Design review of a minibinder against a DHHA1 domain-containing protein

The target was a DHHA1 domain-containing protein from Candidatus Nanohaloarchaea.

Target sequence: MQDEFNEVMDNYENEREIDREKMIIFFELESDFNITSSISTNMSTKTPDWIHLVIQKDEEANISARCQSGRVDLGKLMRKALPEEAVENGAEAGGHAKAAGASMDIEYLDEFKDNFTEIVD

Starting binder sequence: MTPEEKGERNVAIIMANLYIDDYVLAVMYYLAARDSGESTQAEVAAHGAAVVATYRASLAYRKEHLLPEDFRHQNRVAPEKLARSLEKYRRAQ

Folding the sequences together gives this model.
């Protein structure tokens, strides 16, 4: 777990997707460990005003989100960004202003990301 | 398991780890304040209260939302070691 975390962080700068206008960072990974929360937490301490979504991809997309300054309400944003069809097929979101999670079948991830970016101020 | 139950379970696992990470952050801030020589006793005490509060929140969330078989998905690294690693990384940018 710690060795995998370090390896992921070594590649982070090259693999992250950035929306500079809305201050959103998406980082997608595949892993055998549940490390998404640790990654989002670590990144949010460095840039607390940025929204950090760390996405573990498998048959599902499992997303950990953190925005440590609290400039947005992540729990509400994650829920609102879920596509209607994804919710009908078991997608779920929950959390608080500064930290939230979401889960959906992988086929809905791209639409979720577009929706999320659209609704962030 | 229904799709709705699966989604709720996955989110519960994610949130349980985010709560654990809040506790780890609180330990990091407490240790930094305690060791810095620049923090007042009141500031150190406030960080200590945050350690207790975040720990209690993590346990409460797990008790209410996480199935016992999913406890294995929680981060089990020693909190003090993890907090020190996060602090080193944060300072290095």
């Amino acid at each position: 777990m710690q060795d995998e975390f370090n390896e992921v962080m070594d590649n982070y700068e090259n693999e992250r997707e950035i929306d500079r206008e809305k201050m959103i960072i998406f980082f997608e990974l595949e892993s055998d460990f549940n490390i998404t929360s640790s990654i989002s937490t670590n990144m949010s301490t460095k840039t607390p005003d940025w929204i950090h979504l760390v996405i573990q991809k498998d048959e599902e997309a499992n997303i950990s989100a953190r925005c440590q300054s609290g400039r947005v309400d992540l729990g509400k944003l994650m829920r609102k960004a879920l596509p209607e069809e994804a919710v009908e097929n078991g997608a779920e979101a929950g959390g608080h202003a500064k930290a939230a999670g979401a889960s959906m079948d992988i086929e809905y991830l791209d639409e979720f990301k577009d929706n999320f970016t659209e609704i962030v101020d | 398991m229904t799709p709705e139950e699966k989604g709720e379970r996955n989110v519960a696992i994610i949130m349980a780890n985010l709560y654990i990470d809040d506790y780890v952050l609180a330990v990091m801030y407490y240790l930094a304040a305690r060791d810095s020589g620049e923090s007042t006793q009141a500031e150190v005490a406030a960080h200590g209260a945050a350690v207790v509060a975040t720990y209690r929140a993590s346990l409460a969330y797990r008790k209410e939302h996480l199935l016992p078989e999913d406890f294995r998905h929680q981060n089990r690294v020693a909190p003090e070691k993890l907090a020190r690693s996060l602090e080193k990384y944060r300072r290095a940018q």

All structures and binding outcomes described here were computational predictions, and none was measured.

The first mutant, K6Y/N17Y/S85V, was predicted to be strongly unfavorable relative to the starting design, which remained the template. On the binder's first helix, Lys6 had formed a salt bridge with target Glu60, and Asn17 had grazed target Asn34 and Ser37. Ser85, on its third helix, had made no lasting contact. Tyrosine could not supply the lysine's charge, but the mutant had no reliable modelled placement, and the loss could not be assigned to any one edit.

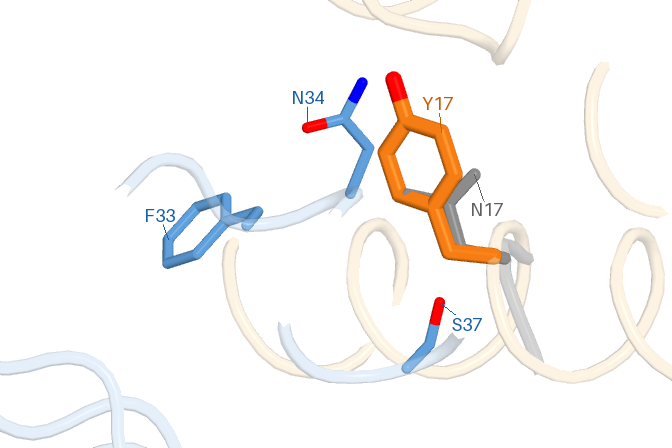
N17Y beside target Phe33, Asn34 and Ser37, with the old side chain gray, the new one orange and target residues blue. Dashes in these pictures mark polar contacts in a single prediction; only those that persist from model to model count as bonds in the text.

With V11T/Y19T/L25M installed, the binder was predicted to be about equivalent, and the template stood. Binder Val11 had rested against target Glu92, Ala93, Gly101 and Ala102, whereas the more polar threonine only brushed Glu92. Binder Thr19 gave up the tyrosine's contact with target His96, and Met25 kept target Thr41 while exchanging Thr45 for Arg66. The binder shifted, moving its Lys6 from target Glu60 to Asp105, so new contacts may have offset the losses.

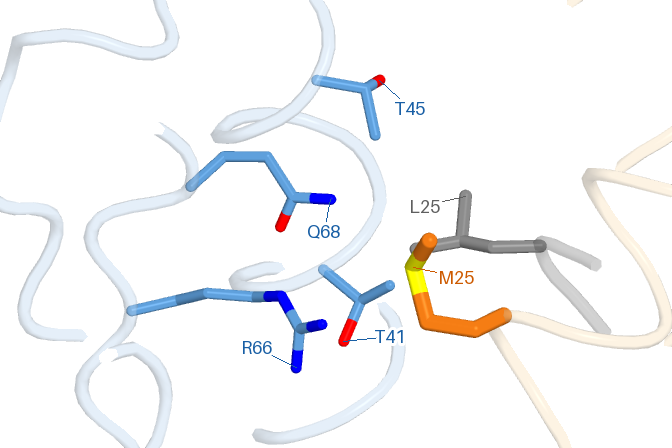
L25M with target Thr41, Thr45, Arg66 and Gln68.

Under L86F, predicted affinity for the target held steady. Leu86, on the binder's third helix, had touched target Asn42. The larger ring reached target Phe5, Ser38 and Thr41, and a backbone hydrogen bond linked it to Asn42. Meanwhile binder Tyr19 left target His96, and binder Asp21 lost its hydrogen bond to target Thr41. The added packing brought no net gain, and the edit was dropped.

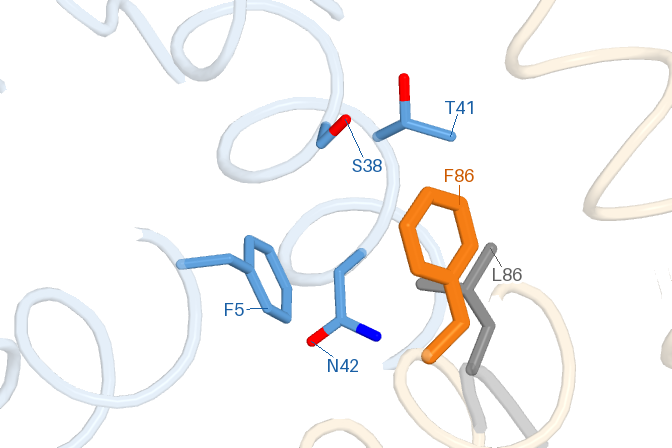
L86F with target Phe5, Ser38, Thr41 and Asn42.

G7R had essentially no effect on predicted binding and was not kept. Gly7, on the binder's first helix, had barely reached the target, while arginine lay against target Gly90 and Glu92 and hydrogen-bonded to the backbone of Val87. The binder moved, with its Lys6 switching from target Glu60 to Asp105 and its Arg9 taking over Glu60. This appeared to be an even exchange of contacts.

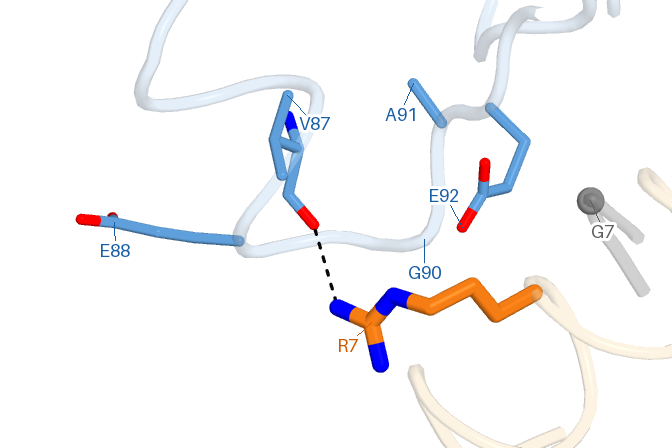
G7R with target Val87, Glu88, Gly90 and Glu92.

With R90E installed, the binder was expected to match the template, which stayed unchanged. Arg90, near the end of the binder's third helix, had leaned on target Thr45, and glutamate found no steady partner. Binder Leu18 gained packing against target Arg66. Tolerance of a charge reversal suggested that the arginine's contact mattered little in this design.

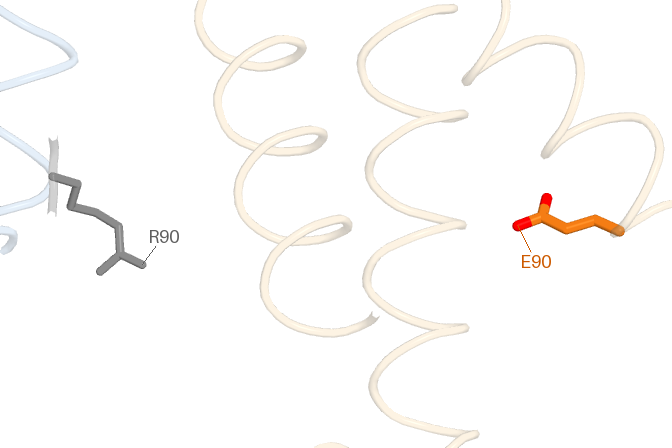
R90E, with the old binder laid onto the new pose and no target residue near enough to draw.

Under Y89L, computed affinity stayed about level, and the edit was set aside. Binder Tyr89 had packed against target Met9 and Asn42, and the shorter leucine held neither contact. This third-helix patch therefore seemed to contribute little.

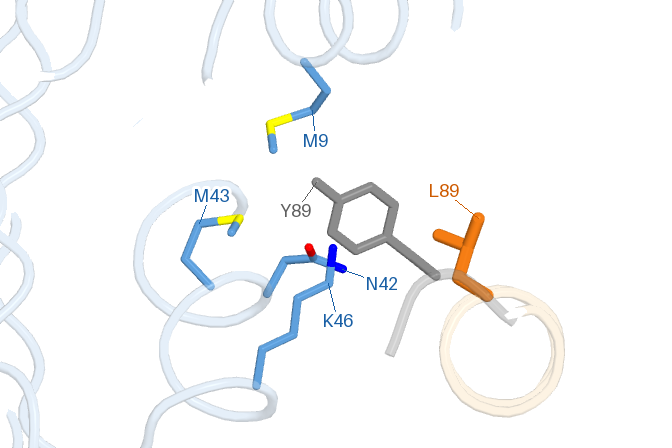
Y89L with target Met9, Asn42, Met43 and Lys46.

S85L was unfavorable for predicted binding, so the template kept its serine. Neither side chain at binder position 85 engaged the target consistently, and the contacts did not explain the decline. A bulkier, nonpolar residue may have disturbed how the third helix sat within the binder.

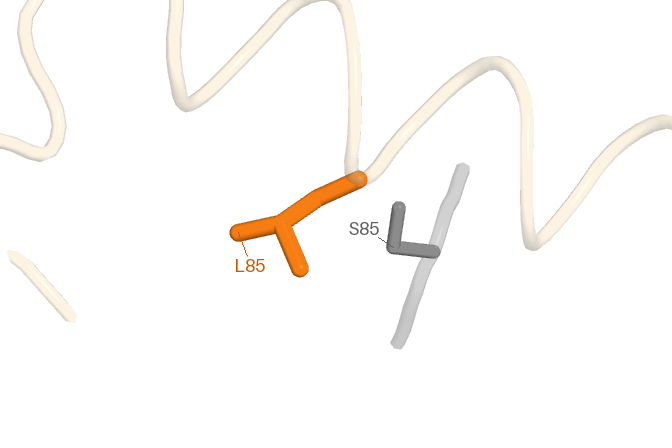
S85L, with the old binder overlaid on the new pose and no target residue within drawing range.

With P3K/V11F/D21E installed, the binder was predicted to be far inferior, and the mutant was discarded. Binder Lys3 gained a salt bridge to target Asp105, and Phe11 covered much of the valine's site, reaching target Gly94 instead of Ala102. Binder Asp21 had hydrogen-bonded to target Ser37, Thr41 and the Ser38 backbone, but the longer glutamate bonded only to Ser38. Binder Ile14 also lost target Ile63 and Ser64. Crowding by the ring and poorer hydrogen-bond geometry were both plausible causes, though neither was isolated.

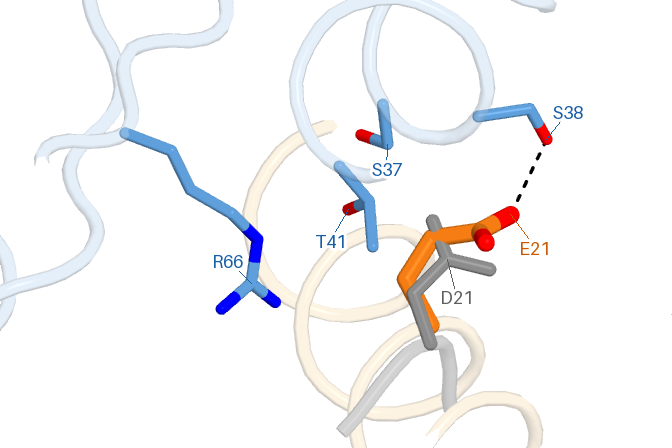
D21E with target Ser37, Ser38, Thr41 and Arg66.

Under V11L, predicted affinity went down, and valine stayed. Binder Leu11 retained target Glu92 but lost Ala93, Gly101 and Ala102, and the binder slid so that its Lys6 paired with target Asp105 in place of Glu60. Both side chains being hydrophobic, shape was the likely issue: these small strand residues seemed to suit a compact, beta-branched partner.

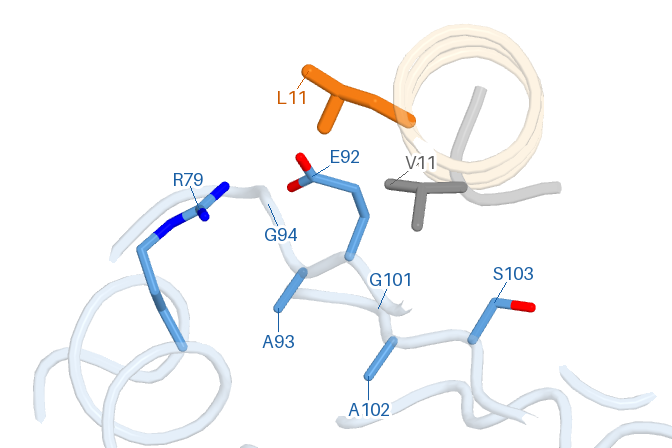
V11L with target Glu92, Ala93, Gly101, Ala102 and their neighbors.

L25Q was neutral in the predictions and was not carried forward. Leu25, on the binder's first helix, had rested on target Thr41 and Thr45, and glutamine replaced that packing with a hydrogen bond to Thr45. With both methyl and hydroxyl groups on offer, this threonine surface apparently accepted either kind of partner.

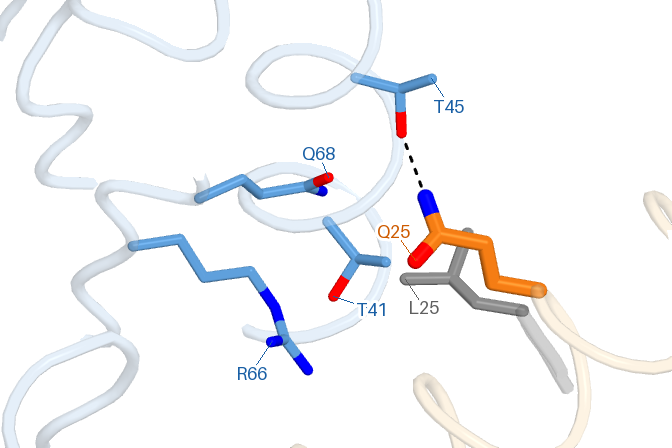
L25Q with target Thr41, Thr45, Arg66 and Gln68.

With L18D installed, the modelled binder proved far inferior to the template, which was retained. Leu18, midway along the binder's first helix, had packed against target Ser37, Ala99 and Ala100 and shared a backbone hydrogen bond with Arg66. The mutant could not be placed on the target with confidence. Burying a carboxylate in this partly nonpolar site was probably costly, despite the nearby arginine.

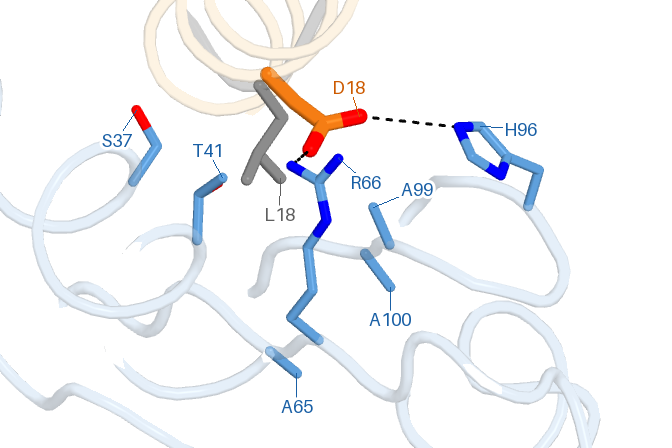
L18D at the site including target Ser37, Arg66, Ala99 and Ala100.

Under E8R, predicted affinity went up, and the mutant became the template. Binder Glu8 had lain against target Glu92, placing like charges together. Arginine kept the contact with the opposite charge, which likely turned repulsion into attraction, although no salt bridge was evident at this stage. Farther along the first helix, binder Ile13 gained packing against target Phe33.

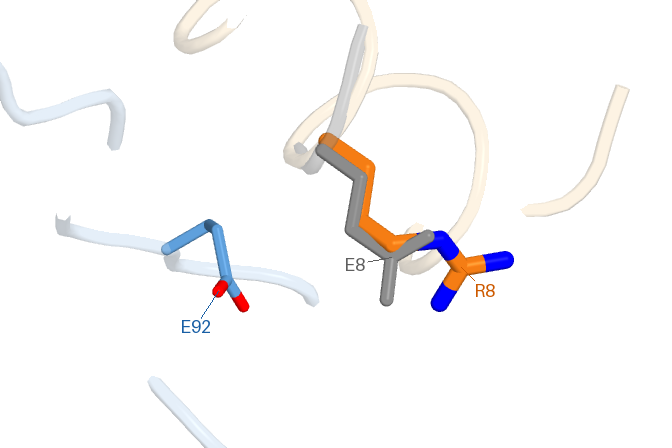
E8R with target Glu92.

R90K was predicted to be unfavorable against this new template and was rejected. Binder Lys90 lost the arginine's contact with target Thr45, and binder Asn17 lost a backbone hydrogen bond with target Ser37. Because R90E had shed the same Thr45 contact without penalty in the earlier template, that loss alone was a poor explanation.

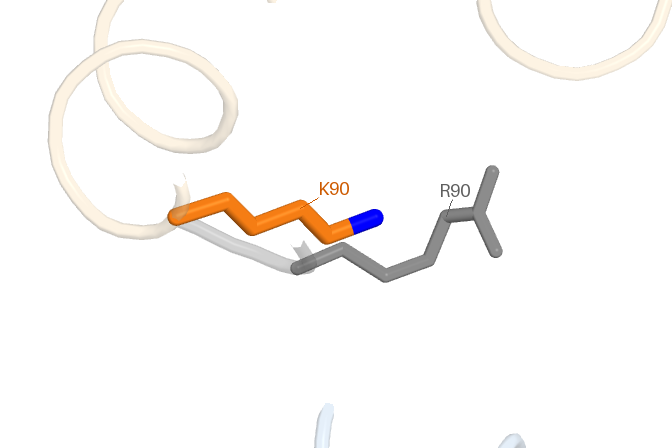
R90K, with the old binder superposed on the new pose and no target residue close enough to show.

With E4R/N17Y/A92R installed, the binder was predicted to be superior, and all three edits entered the template. Binder Glu4 had only skimmed target Glu88 and Gly90, whereas Arg4 formed a salt bridge with target Glu92. Binder Tyr17 packed against target Phe33 and Asn34, in place of the asparagine's backbone hydrogen bond with Ser37. Binder Arg92 lost the alanine's backbone hydrogen bond with target Lys46, while elsewhere binder Arg76 paired with target Glu4. Charge pairing and aromatic packing were plausible contributors, but this mutant did not separate them.

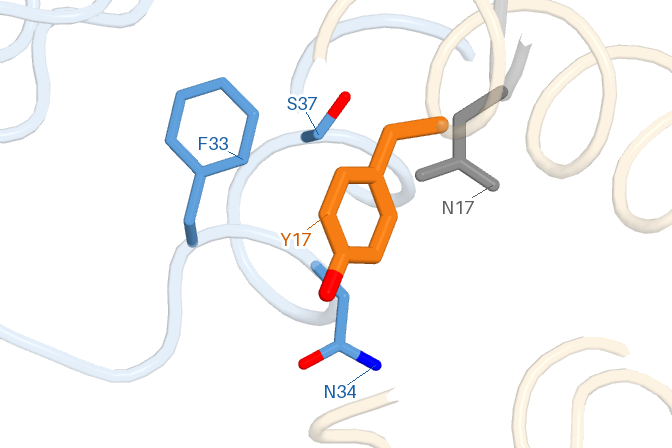
N17Y with target Phe33, Asn34 and Ser37.

Under V11S, predicted affinity fell sharply, and the template stood. Binder Val11 had been touching target Glu92, Ala93, Gly94, Gly101 and Ala102, of which serine kept only Glu92. The binder shifted, and its Arg4 and Arg8 lost their interactions with that glutamate. Valine's methyl groups probably held the helix in register. Threonine, tolerated earlier alongside other edits, had at least preserved the branched shape.

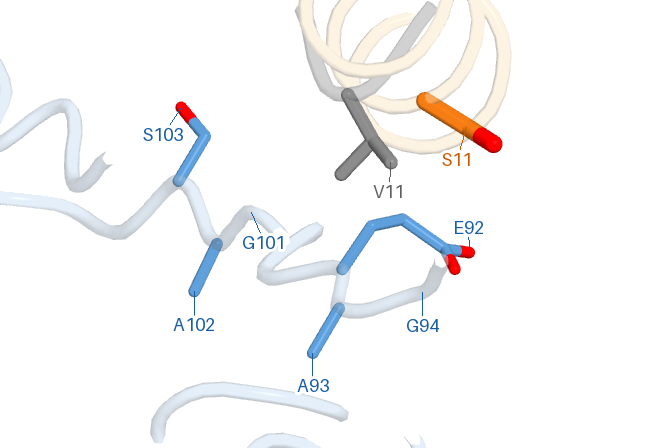
V11S with target Glu92, Ala93, Gly94, Gly101, Ala102 and Ser103.

R72E was favorable for predicted binding and joined the template. Neither residue at this position on the binder's third helix made steady contact with the target, so the effect appeared indirect. Binder Asn10 and Ile13 gained packing against target Phe33, and Asn10 hydrogen-bonded to target Asn62, while binder Leu18 lost target Ser64 and Ala99. The contacts did not reveal how the edit produced this rearrangement.

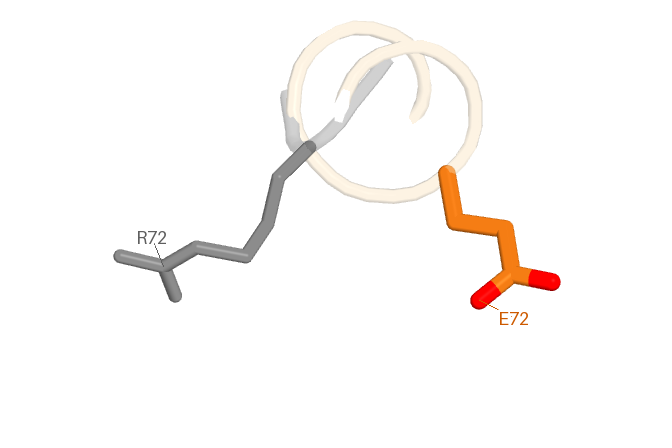
R72E, with the old binder laid over the new pose and no target residue near enough to include.

With the reversion Y17N installed, the binder was expected to be inferior, so tyrosine was kept. Binder Tyr17 had packed against target Phe33 and Asn34 and shared a backbone hydrogen bond with Ser37, whereas asparagine only grazed them. Binder Asn10 also lost its packing with target Phe33 and its hydrogen bond to Asn62. This isolated a benefit of tyrosine in this template, probably from its ring covering the target's aromatic patch.

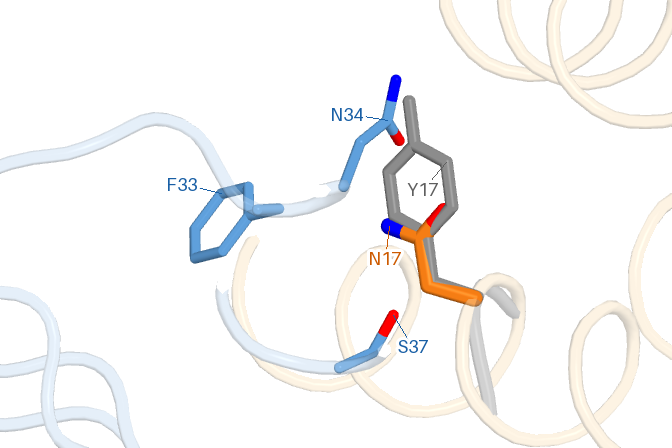
Y17N with target Phe33, Asn34 and Ser37.

Under I13Y, computed affinity went down, and the edit was dropped. Binder Ile13 had sat against target Phe33, which the larger tyrosine hardly touched. Binder Asn10 also came away from that ring, and binder Arg8 lost the salt bridge it had by then formed with target Glu92. An aromatic residue suited position 17, but one helical turn earlier a smaller aliphatic one seemed to fit better.

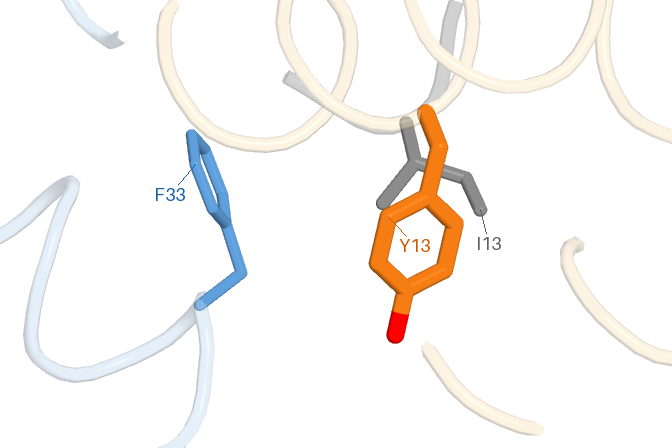
I13Y with target Phe33.

N10Q was unfavorable in the predictions and was not adopted. Binder Asn10 had packed against target Phe33 and Asn62 and hydrogen-bonded to Asn62 and Ser103. Glutamine merely rested against Ser103, while binder Val11 lost target Gly101 and binder Ile13 lost target Phe33. The extra methylene probably carried the amide past its hydrogen-bonding partners.

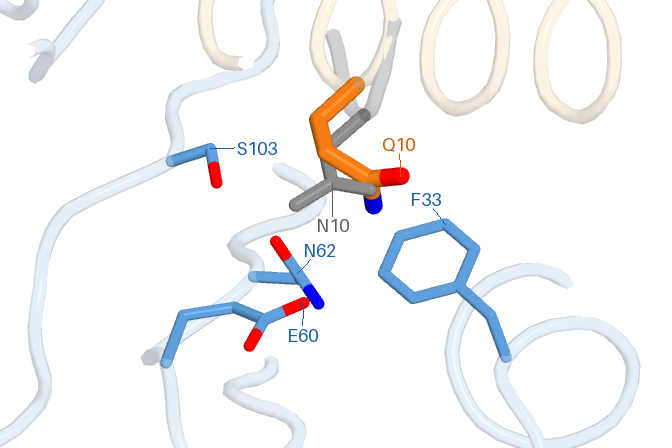
N10Q with target Phe33, Glu60, Asn62 and Ser103.

The best design overall carried E4R/E8R/N17Y/R72E/A92R. It was predicted to bind far better than the starting design, and its interface was modelled with confidence.

Final binder sequence: MTPREKGRRNVAIIMAYLYIDDYVLAVMYYLAARDSGESTQAEVAAHGAAVVATYRASLAYRKEHLLPEDFEHQNRVAPEKLARSLEKYRRRQ

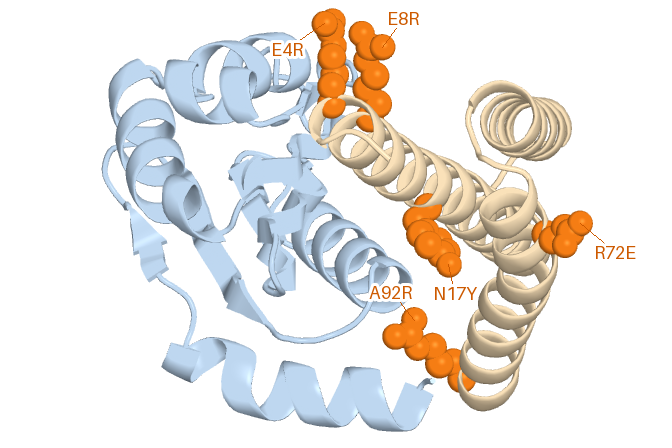
The final complex, with the target pale blue, the binder pale orange and side chains that differ from the start as orange spheres.

The predictions favored an interface carried by the binder's first helix, with closely fitted nonpolar residues at its center. Valine suited position 11, against target Ala93, Gly101 and Ala102, and leucine was much preferred to aspartate at 18. Target Phe33 was best served by isoleucine at binder position 13 and tyrosine at 17, with a short amide at 10 bonding to target Asn62 and Ser103. Binder Ile14 and Met15 added packing but were never varied.

At the start of that helix, the predictions favored positive charge, with binder Arg4 and Arg8 facing target Glu92 and binder Lys6 facing target Glu60, although only Arg8 was tested alone. Farther along, binder Asp21 hydrogen-bonded to target Ser37 and Ser38, and binder Asp22 paired with target Arg66, making both reasonable to preserve without isolated evidence. Position 25 accepted leucine or glutamine.

On the third helix, binder Lys81 finally contacted target Asn34 and Ser38, and binder Arg84 touched target Met1. Edits at 86, 89 and 90 brought no predicted gain, whereas glutamate at 72 helped without direct contact. The predictions argued against leucine or serine at binder position 11, a carboxylate at 18, a longer amide at 10, tyrosine at 13 and removal of the ring at 17, and, for less clear reasons, against leucine at 85 and lysine at 90.